The target is a putative heme/steroid binding protein from Clostridium.

Target sequence: MGESISFMEQYNKPISNDEQLQMALRVMSSYFEFKRISEILEAYDRQQKQFTIEELSQYNGKNGKPVYVAVDGIVYDLSNVKQWASGMHFDVVAGKDLTAEFNSHHGIKKVLENKQKVGILI

Starting nanobody, numbered sequentially along the chain: QVQLVESGGGLVQPGGRLRLSCAASGFIPGIKSMQWYRQSPGTERELVAAIRIDSGITDYGDSVKGRFTISRDNAKTTVYLEMNSLKPEDTATYYCSAWRGTEQYWGRGTQVTVSS

This is the structural model for those sequences.
């Protein structure tokens, strides 16, 4: 009377709800990890992009284009800067190599402290 | 990839209004700005409005200033174009676009027709 489980009952036992949940969590965890790694690799590739000065000049903020500026050979995304220091205006700075300008005005470099690096100038 | 889907186009009488929507899907992180462009047959595609997603800063083409308004939802995945005081000259296919890094993505467009 219950000392043995039906042989067919053992073979037909469905995957428990806990086992289904654990499988789903493993799939989601793998997906999340893959997405995170993909985002890191894309950021790395952007930091390695090489811009010529002509190419850089296209990112001048017009029509929603990114606002890119090069300083000391590094290209930064300044698209979210709303106001510029005195003497530095959007239509003067976007899409340009401003190494000399930034190096001659040390306080201006604070604009760069937390900005995304998106490549190098060659 | 980023996919952009426009909706809300249609036929409207002069002086009327329409609201266009553009939903972004796919790989959304990194989209910095979204735009509306329009094109009539035989003309070049022209900017109508642009919005920077994080700051909310907007810009408009001269012919629509004061009549059209671009905005974004709280999730920053959908942008809208509120079109008021519509004129026959506004008849065009309206395209949504987005910049992510150095890549510009385009929707398939939605038709807006302003006629009696």
């Amino acid at each position: 009377m219950g000392e043995s489980i039906s042989f067919m009952e053992q073979y037909n036992k469905p995957i428990s709800n806990d086992e289904q949940l654990q499988m789903a969590l493993r799939v989601m965890s793998s997906y999340f990890e893959f997405k995170r790694i993909s985002e890191i690799l894309e950021a790395y590739d952007r930091q390695q992009k090489q811009f010529t000065i002509e190419e850089l000049s296209q990112y001048n903020g017009k029509n929603g284009k990114p606002v890119y500026v090069a300083v000391d050979g590094i290209v930064y995304d300044l698209s979210n800067v709303k106001q510029w220091a005195s003497g530095m205006h959007f239509d003067v700075v976007a899409g340009k190599d401003l190494t000399a300008e930034f190096n001659s005005h040390h306080g201006i470099k604070k604009v760069l402290e937390n900005k995304q690096k998106v490549g190098i100038l060659i | 990839q980023v996919q952009l889907v426009e909706s809300g186009g249609g036929l409207v009488q002069p002086g009327g209004r329409l609201r266009l929507s553009c939903a972004a899907s796919g790989f959304i992180p990194g989209i910095k700005s979204m735009q509306w462009y329009r094109q009539s047959p035989g003309t070049e595609r022209e900017l109508v409005a642009a919005i920077r997603i994080d700051s909310g800063i907007t810009d408009y083409g001269d012919s629509v200033k004061g009549r059209f308004t671009i905005s974004r939802d709280n999730a920053k995945t959908t942008v809208y174009l509120e079109m008021n005081s519509l004129k026959p000259e506004d008849t065009a296919t309206y395209y949504c676009s987005a910049w992510r890094g150095t890549e510009q993505y385009w929707g398939r467009g939605t038709q807006v027709t302003v006629s009696s």

All structures and binding outcomes described here are computed predictions, not measurements.

## Round 1: CDR1 and CDR3

Changing the binder's proline 29 to arginine and threonine 102 to phenylalanine makes predicted binding much weaker. Pro29 has no stable contact, whereas Thr102 rests against the target's Lys49, Phe51 and Tyr59. A phenyl ring may crowd that site, but the variant has no reliable pose to inspect. The starting sequence remains the working design.

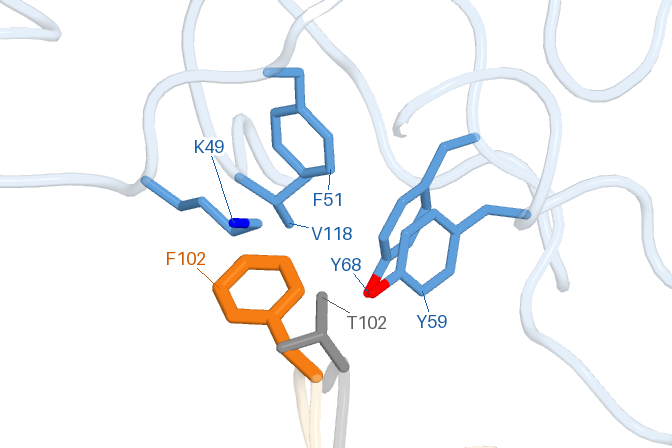
Threonine 102 to phenylalanine near Lys49, Phe51 and Tyr59, with the old side chain gray, the new one orange and target residues blue. The close-ups each come from a single predicted structure, whose polar contacts are dashed; the text counts only contacts that most of the models share.

## Round 2: CDR2 and CDR3

Arginine 52 to lysine with glycine 101 to arginine is predicted to be very harmful. Arg52 hydrogen-bonds to the target backbone at Gly61 and Lys65, while Gly101 grazes the target's Pro66 and Tyr68. Lysine keeps the charge but lacks arginine's forked hydrogen-bonding group. No convincing pose emerges, and both changes are dropped.

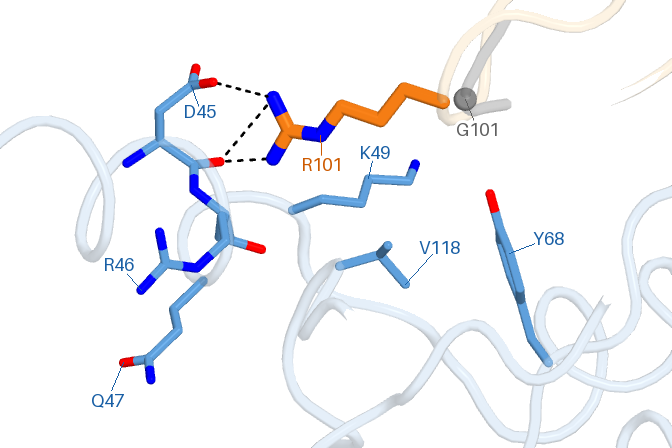
Glycine 101 to arginine near the target's Arg46 and Tyr68.

## Round 3: CDR1 and CDR2

With serine 33 to asparagine and arginine 52 to isoleucine, predicted affinity is far lower. Both original residues hydrogen-bond to one stretch of target backbone, Ser33 at Gly64. Isoleucine's side chain cannot form such bonds, and asparagine may fit poorly. The model finds no dependable placement, and neither change is kept.

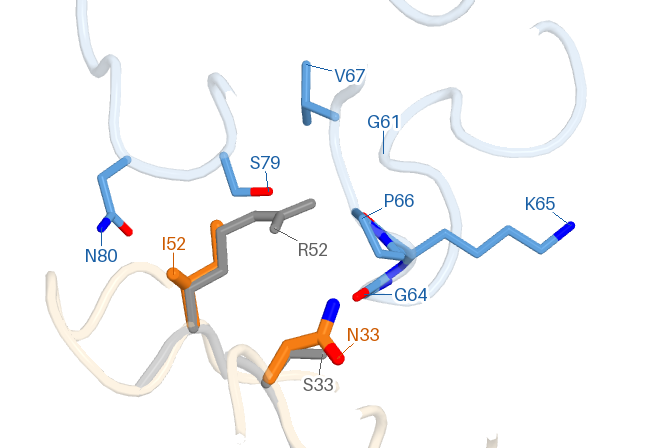
Serine 33 to asparagine and arginine 52 to isoleucine, laid onto the earlier pose near the target's Gly61, Gly64 and Lys65.

## Round 4: CDR2

Arginine 52 to lysine, now with aspartate 54 to leucine, is predicted to be strongly deleterious. Asp54 only brushes the target's Asn80, and the variant's pose is unresolved. Lysine's recurrence casts suspicion on it without isolating it. The working design stands.

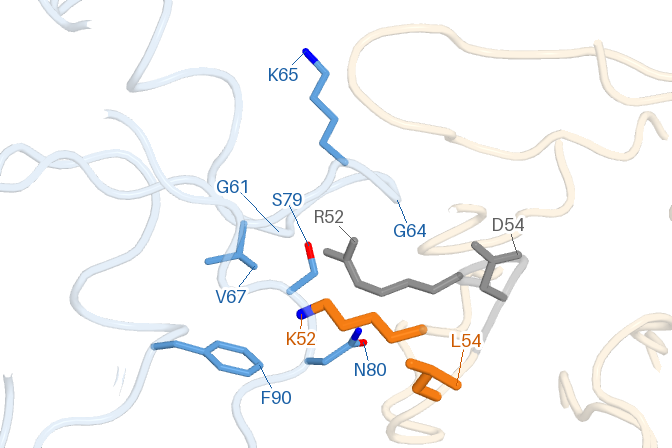
Arginine 52 to lysine and aspartate 54 to leucine near the target's Gly61, Lys65 and Asn80.

## Round 5: CDR2 and CDR3

Predicted binding is much weaker for arginine 52 to leucine with glycine 101 to aspartate. Again there is no credible pose, and the pair is discarded. Every replacement of Arg52 so far coincides with such a loss, suggesting that its backbone bonds help hold the starting arrangement.

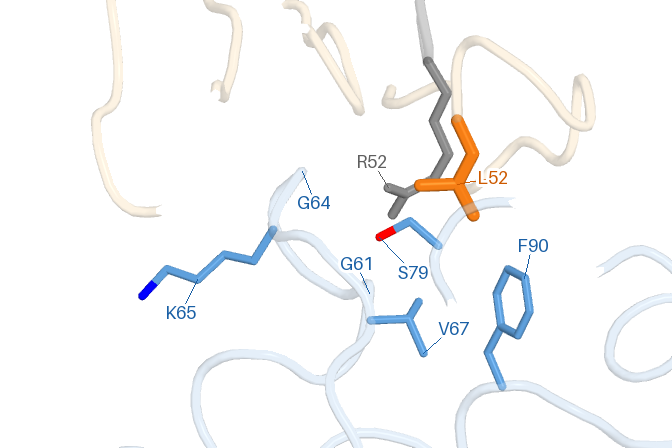
Arginine 52 to leucine near the target's Gly61 and Lys65.

## Round 6: CDR1 and CDR3

Phenylalanine 27 to arginine with glycine 101 to tyrosine is predicted to be beneficial. Phe27 has no lasting contact, but Arg27 forms a salt bridge with the target's helical Glu42. Where glycine offers no side chain, Tyr101 lies against the target's Arg46 and hydrogen-bonds to it. Either could explain the gain, and both enter the working design.

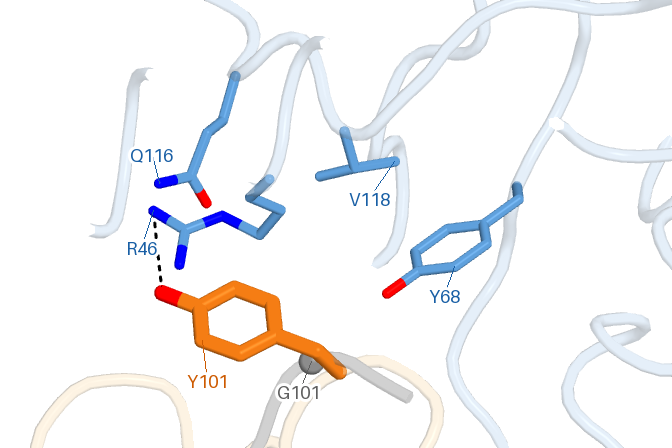
Glycine 101 to tyrosine near the target's Arg46, Tyr68 and Gln116.

## Round 7: CDR1 and CDR2

Changing lysine 32 to serine and serine 55 to alanine gives higher predicted affinity. Position 32 gives up a salt bridge with the target's Asp77 and only skims its Pro66 and Ser79, while position 55 gains packing against the target's Asn80. The binder's Arg52 trades its backbone bonds for a salt bridge with the target's Asp91, and its Gln35 meets the target's Gly64. This rearrangement may outweigh the lost ion pair. Both changes are carried forward.

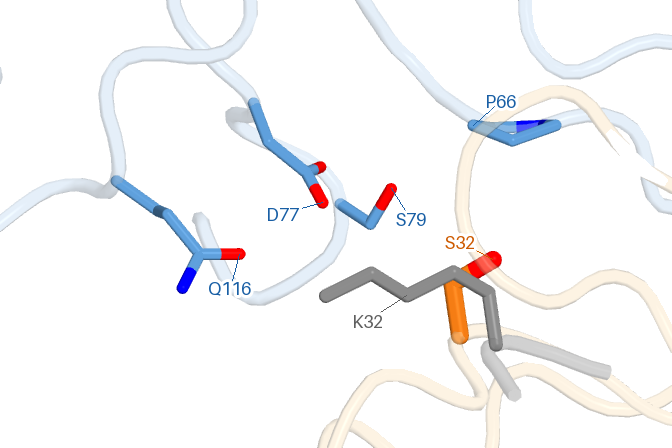
Lysine 32 to serine near the target's Pro66, Asp77 and Ser79.

## Round 8: CDR2 and CDR3

Arginine 52 to alanine with glutamate 103 to aspartate is predicted to be helpful. Position 52 exchanges the Asp91 salt bridge for packing on the target's Asn80. Asp103 pairs with the target's Arg46, where the longer glutamate has no persistent contact.

In CDR1, Pro29 now packs against the target's Glu39, while Gly30 and Ser32 hydrogen-bond to its Gln116 and Asp77, respectively. Some contacts with the target's Gly64 and Lys65 disappear. Arginine 52 is thus dispensable here, perhaps because its original bonds have already gone and a small residue lets CDR2 settle closer. This variant becomes the working design.

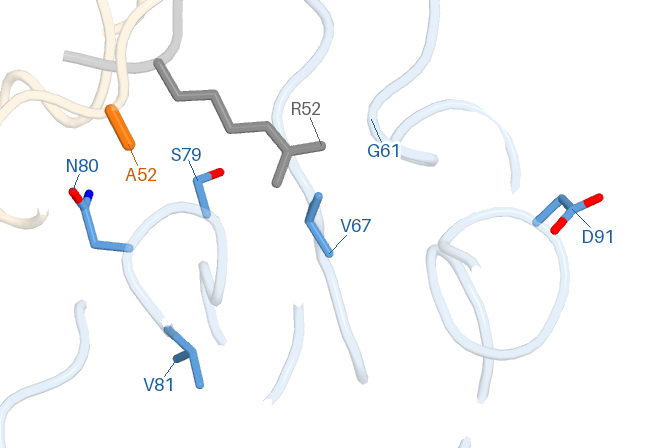
Arginine 52 to alanine near the target's Asn80 and Asp91.

## Round 9: CDR1

Isoleucine 28 to valine with serine 33 to threonine is predicted to be neutral. Neither residue at 28 engages the target consistently. Ser33 no longer does either, and Thr33 merely grazes the target's Ser79. A new bond from the binder's Gln35 to the target's Gly64 backbone brings no evident gain, and the pair is not adopted.

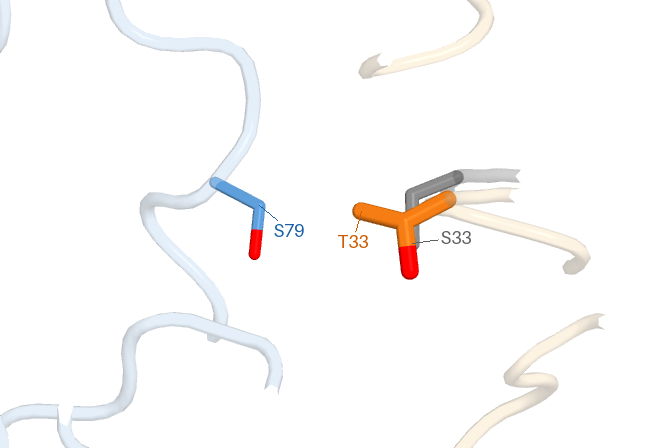
Serine 33 to threonine beside the target's Ser79.

## Round 10: CDR1

Predicted affinity hardly moves with proline 29 to serine and serine 33 to threonine. Packing on the target's Glu39 dwindles to a light touch, while Thr33 behaves as before and the binder's Trp99 regains the target's Lys65. The proline contact appears expendable, or its loss is offset. The working design is unchanged.

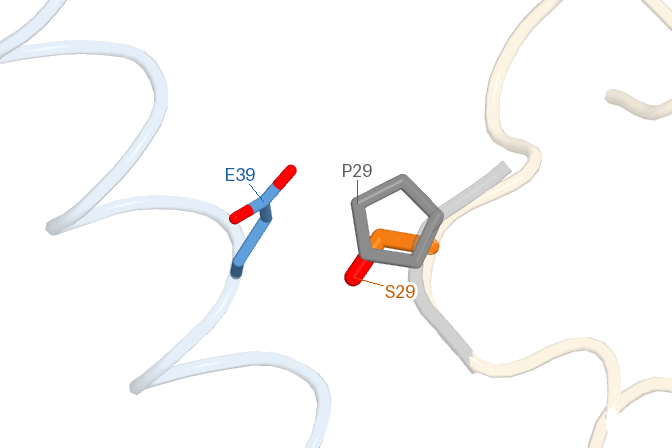
Proline 29 to serine beside the target's Glu39.

## Round 11: CDR1 and CDR2

For isoleucine 28 to valine with isoleucine 57 to glycine, predicted binding is far weaker. Ile57 packs against the target's Asn80, Lys82 and Ala85; glycine retains only a faint contact with Ala85. The pose shifts, and CDR1 loses the target's Glu39, Gln116 and Asp77. Since Val28 is tolerated in round 9, the missing hydrophobic bulk at 57 is the likelier cause. Neither change is retained.

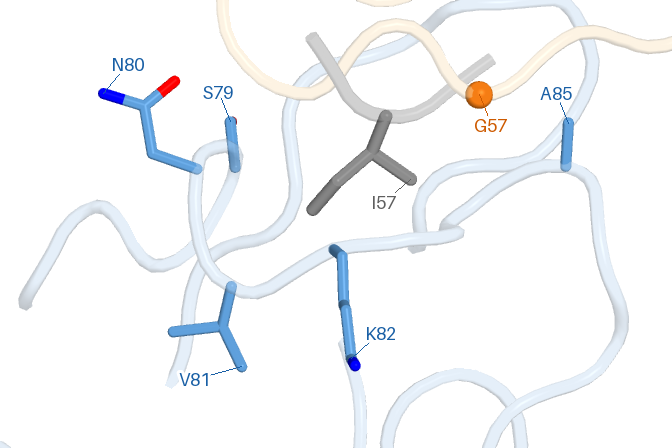
Isoleucine 57 to glycine near the target's Asn80, Lys82 and Ala85.

## Round 12: CDR2 and CDR3

Isoleucine 57 to asparagine with tyrosine 101 to phenylalanine is predicted to be highly deleterious. Polar Asn57 makes only marginal contact with the target's Val81 and Lys82. Phe101 preserves packing on the target's Arg46 and a backbone bond to its Tyr68, but swaps Gln116 for Val118. The same CDR1 contacts vanish as in round 11, which points toward position 57, although the missing hydroxyl could contribute. The pair is set aside.

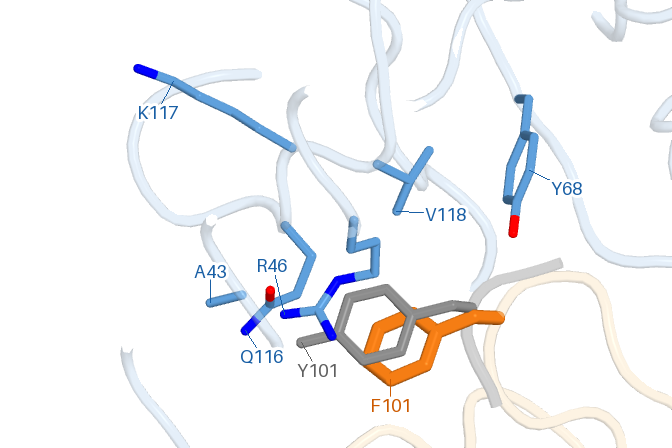
Tyrosine 101 to phenylalanine among the target's Arg46, Tyr68, Gln116 and Val118.

## Round 13: CDR1 and CDR3

Serine 32 to aspartate with threonine 102 to serine lowers predicted affinity sharply, leaving no trustworthy pose. Ser32 hydrogen-bonds to the target's Asp77, which another carboxylate would probably repel. Ser102 lacks a methyl group that may help threonine pack against the target's Lys49, Phe51 and Tyr68. Both changes are dropped.

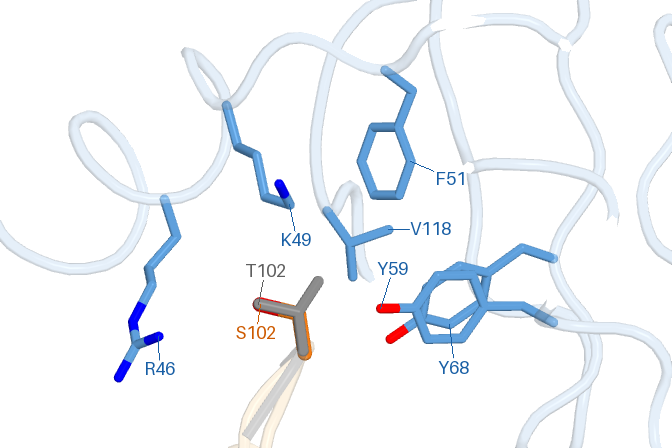
Threonine 102 to serine, laid onto the earlier pose near the target's Lys49, Phe51 and Tyr68.

## Round 14: CDR1

Glycine 30 to asparagine with serine 32 to threonine is predicted to be harmless. Position 30 bonds to the target's Gln116 through its backbone, which asparagine also supplies. Thr32 keeps serine's hydrogen bonds to the target's Asp77 and Asn80 and adds packing on Asp77. With no clear gain, the working design stays.

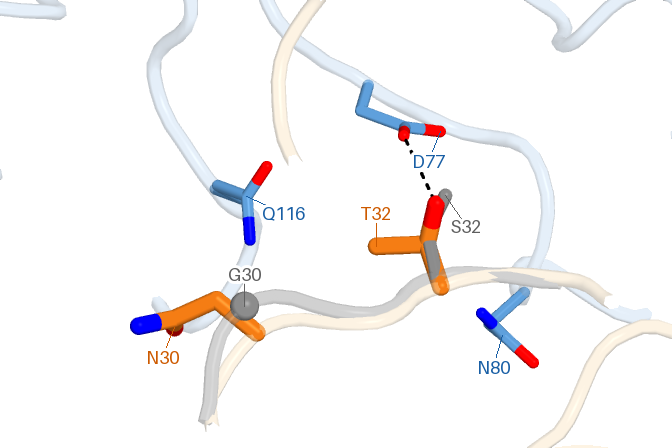
Glycine 30 to asparagine and serine 32 to threonine near the target's Asp77, Asn80 and Gln116.

## Round 15: CDR1 and CDR2

Serine 32 to aspartate with alanine 55 to arginine is predicted to be severely harmful. No reliable pose remains, and the pair is discarded. Repulsion from the target's Asp77 is again plausible. However, Ala55 sits against the target's Asn80 and Lys82, where a long, positive side chain could also be disruptive.

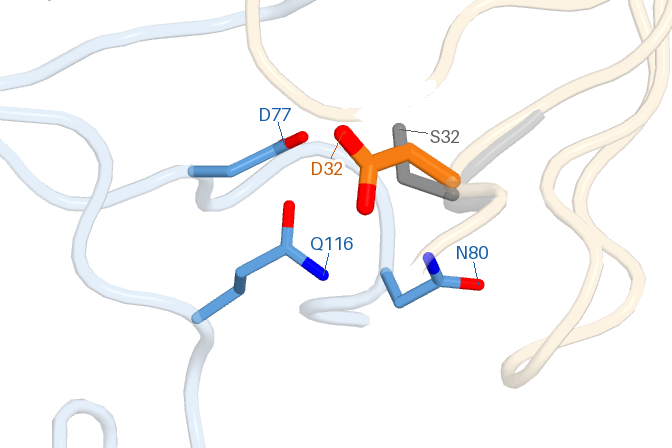
Serine 32 to aspartate, laid onto the earlier pose near the target's Asp77 and Asn80.

## Round 16: CDR1 and CDR2

Returning arginine 27 to phenylalanine and changing alanine 55 to valine leaves predicted binding much weaker. The salt bridge to the target's Glu42 disappears. Val55 still packs on the target's Asn80 and Lys82 but loses alanine's backbone bond to Asn80. The pose shifts and CDR1 sheds further contacts. Either lost charge or added branching could be responsible, and neither change is kept.

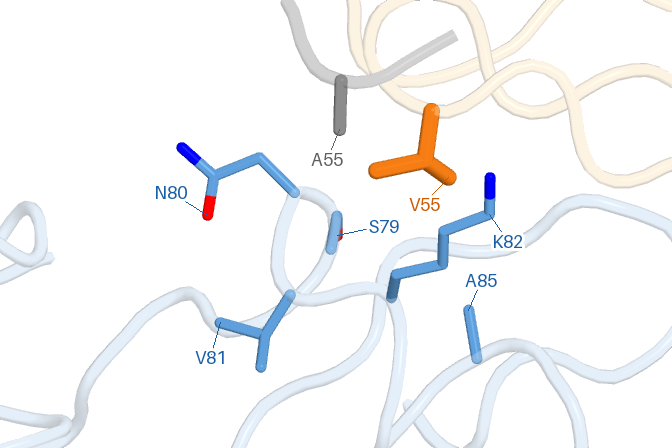
Alanine 55 to valine near the target's Asn80 and Lys82.

## What the predictions favor

The best design overall is that of round 8, carrying Arg27, Ser32, Ala52, Ala55, Tyr101 and Asp103. Its modelled interface is confident, and its predicted binding is far stronger than at the start.

Final sequence: QVQLVESGGGLVQPGGRLRLSCAASGRIPGISSMQWYRQSPGTERELVAAIAIDAGITDYGDSVKGRFTISRDNAKTTVYLEMNSLKPEDTATYYCSAWRYTDQYWGRGTQVTVSS

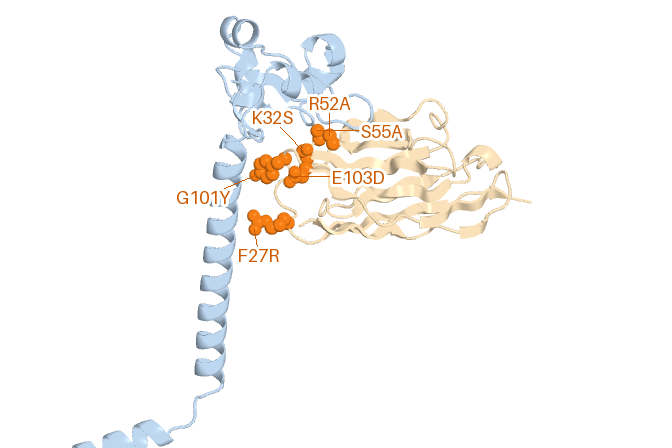
The whole final complex, with the target pale blue, the binder pale orange and side chains differing from the start as orange spheres.

The predictions favor complementary charges along the target's helix: binder Arg27 and Arg100 for Glu42, and binder Asp103 for Arg46, with the Tyr101 ring alongside. Around the target's Asn80, Lys82 and Ala85, they favor small residues at binder positions 52 and 55 and hydrophobic bulk at 57. Position 32 suits serine or threonine, whose hydroxyl bonds to the target's Asp77. Binder Thr102 packs against the target's Lys49, Phe51 and Tyr68, while binder Tyr37, Leu47 and Trp99 hold the loop around the target's Asn63 and Gly64.

Positions 28, 29, 30 and 33 tolerate modest changes in this design. Because every change comes paired, the cautions remain inferences: avoid aspartate at 32, glycine or asparagine at 57, enlarging 55, resizing 102 and removing the positive charge at 27.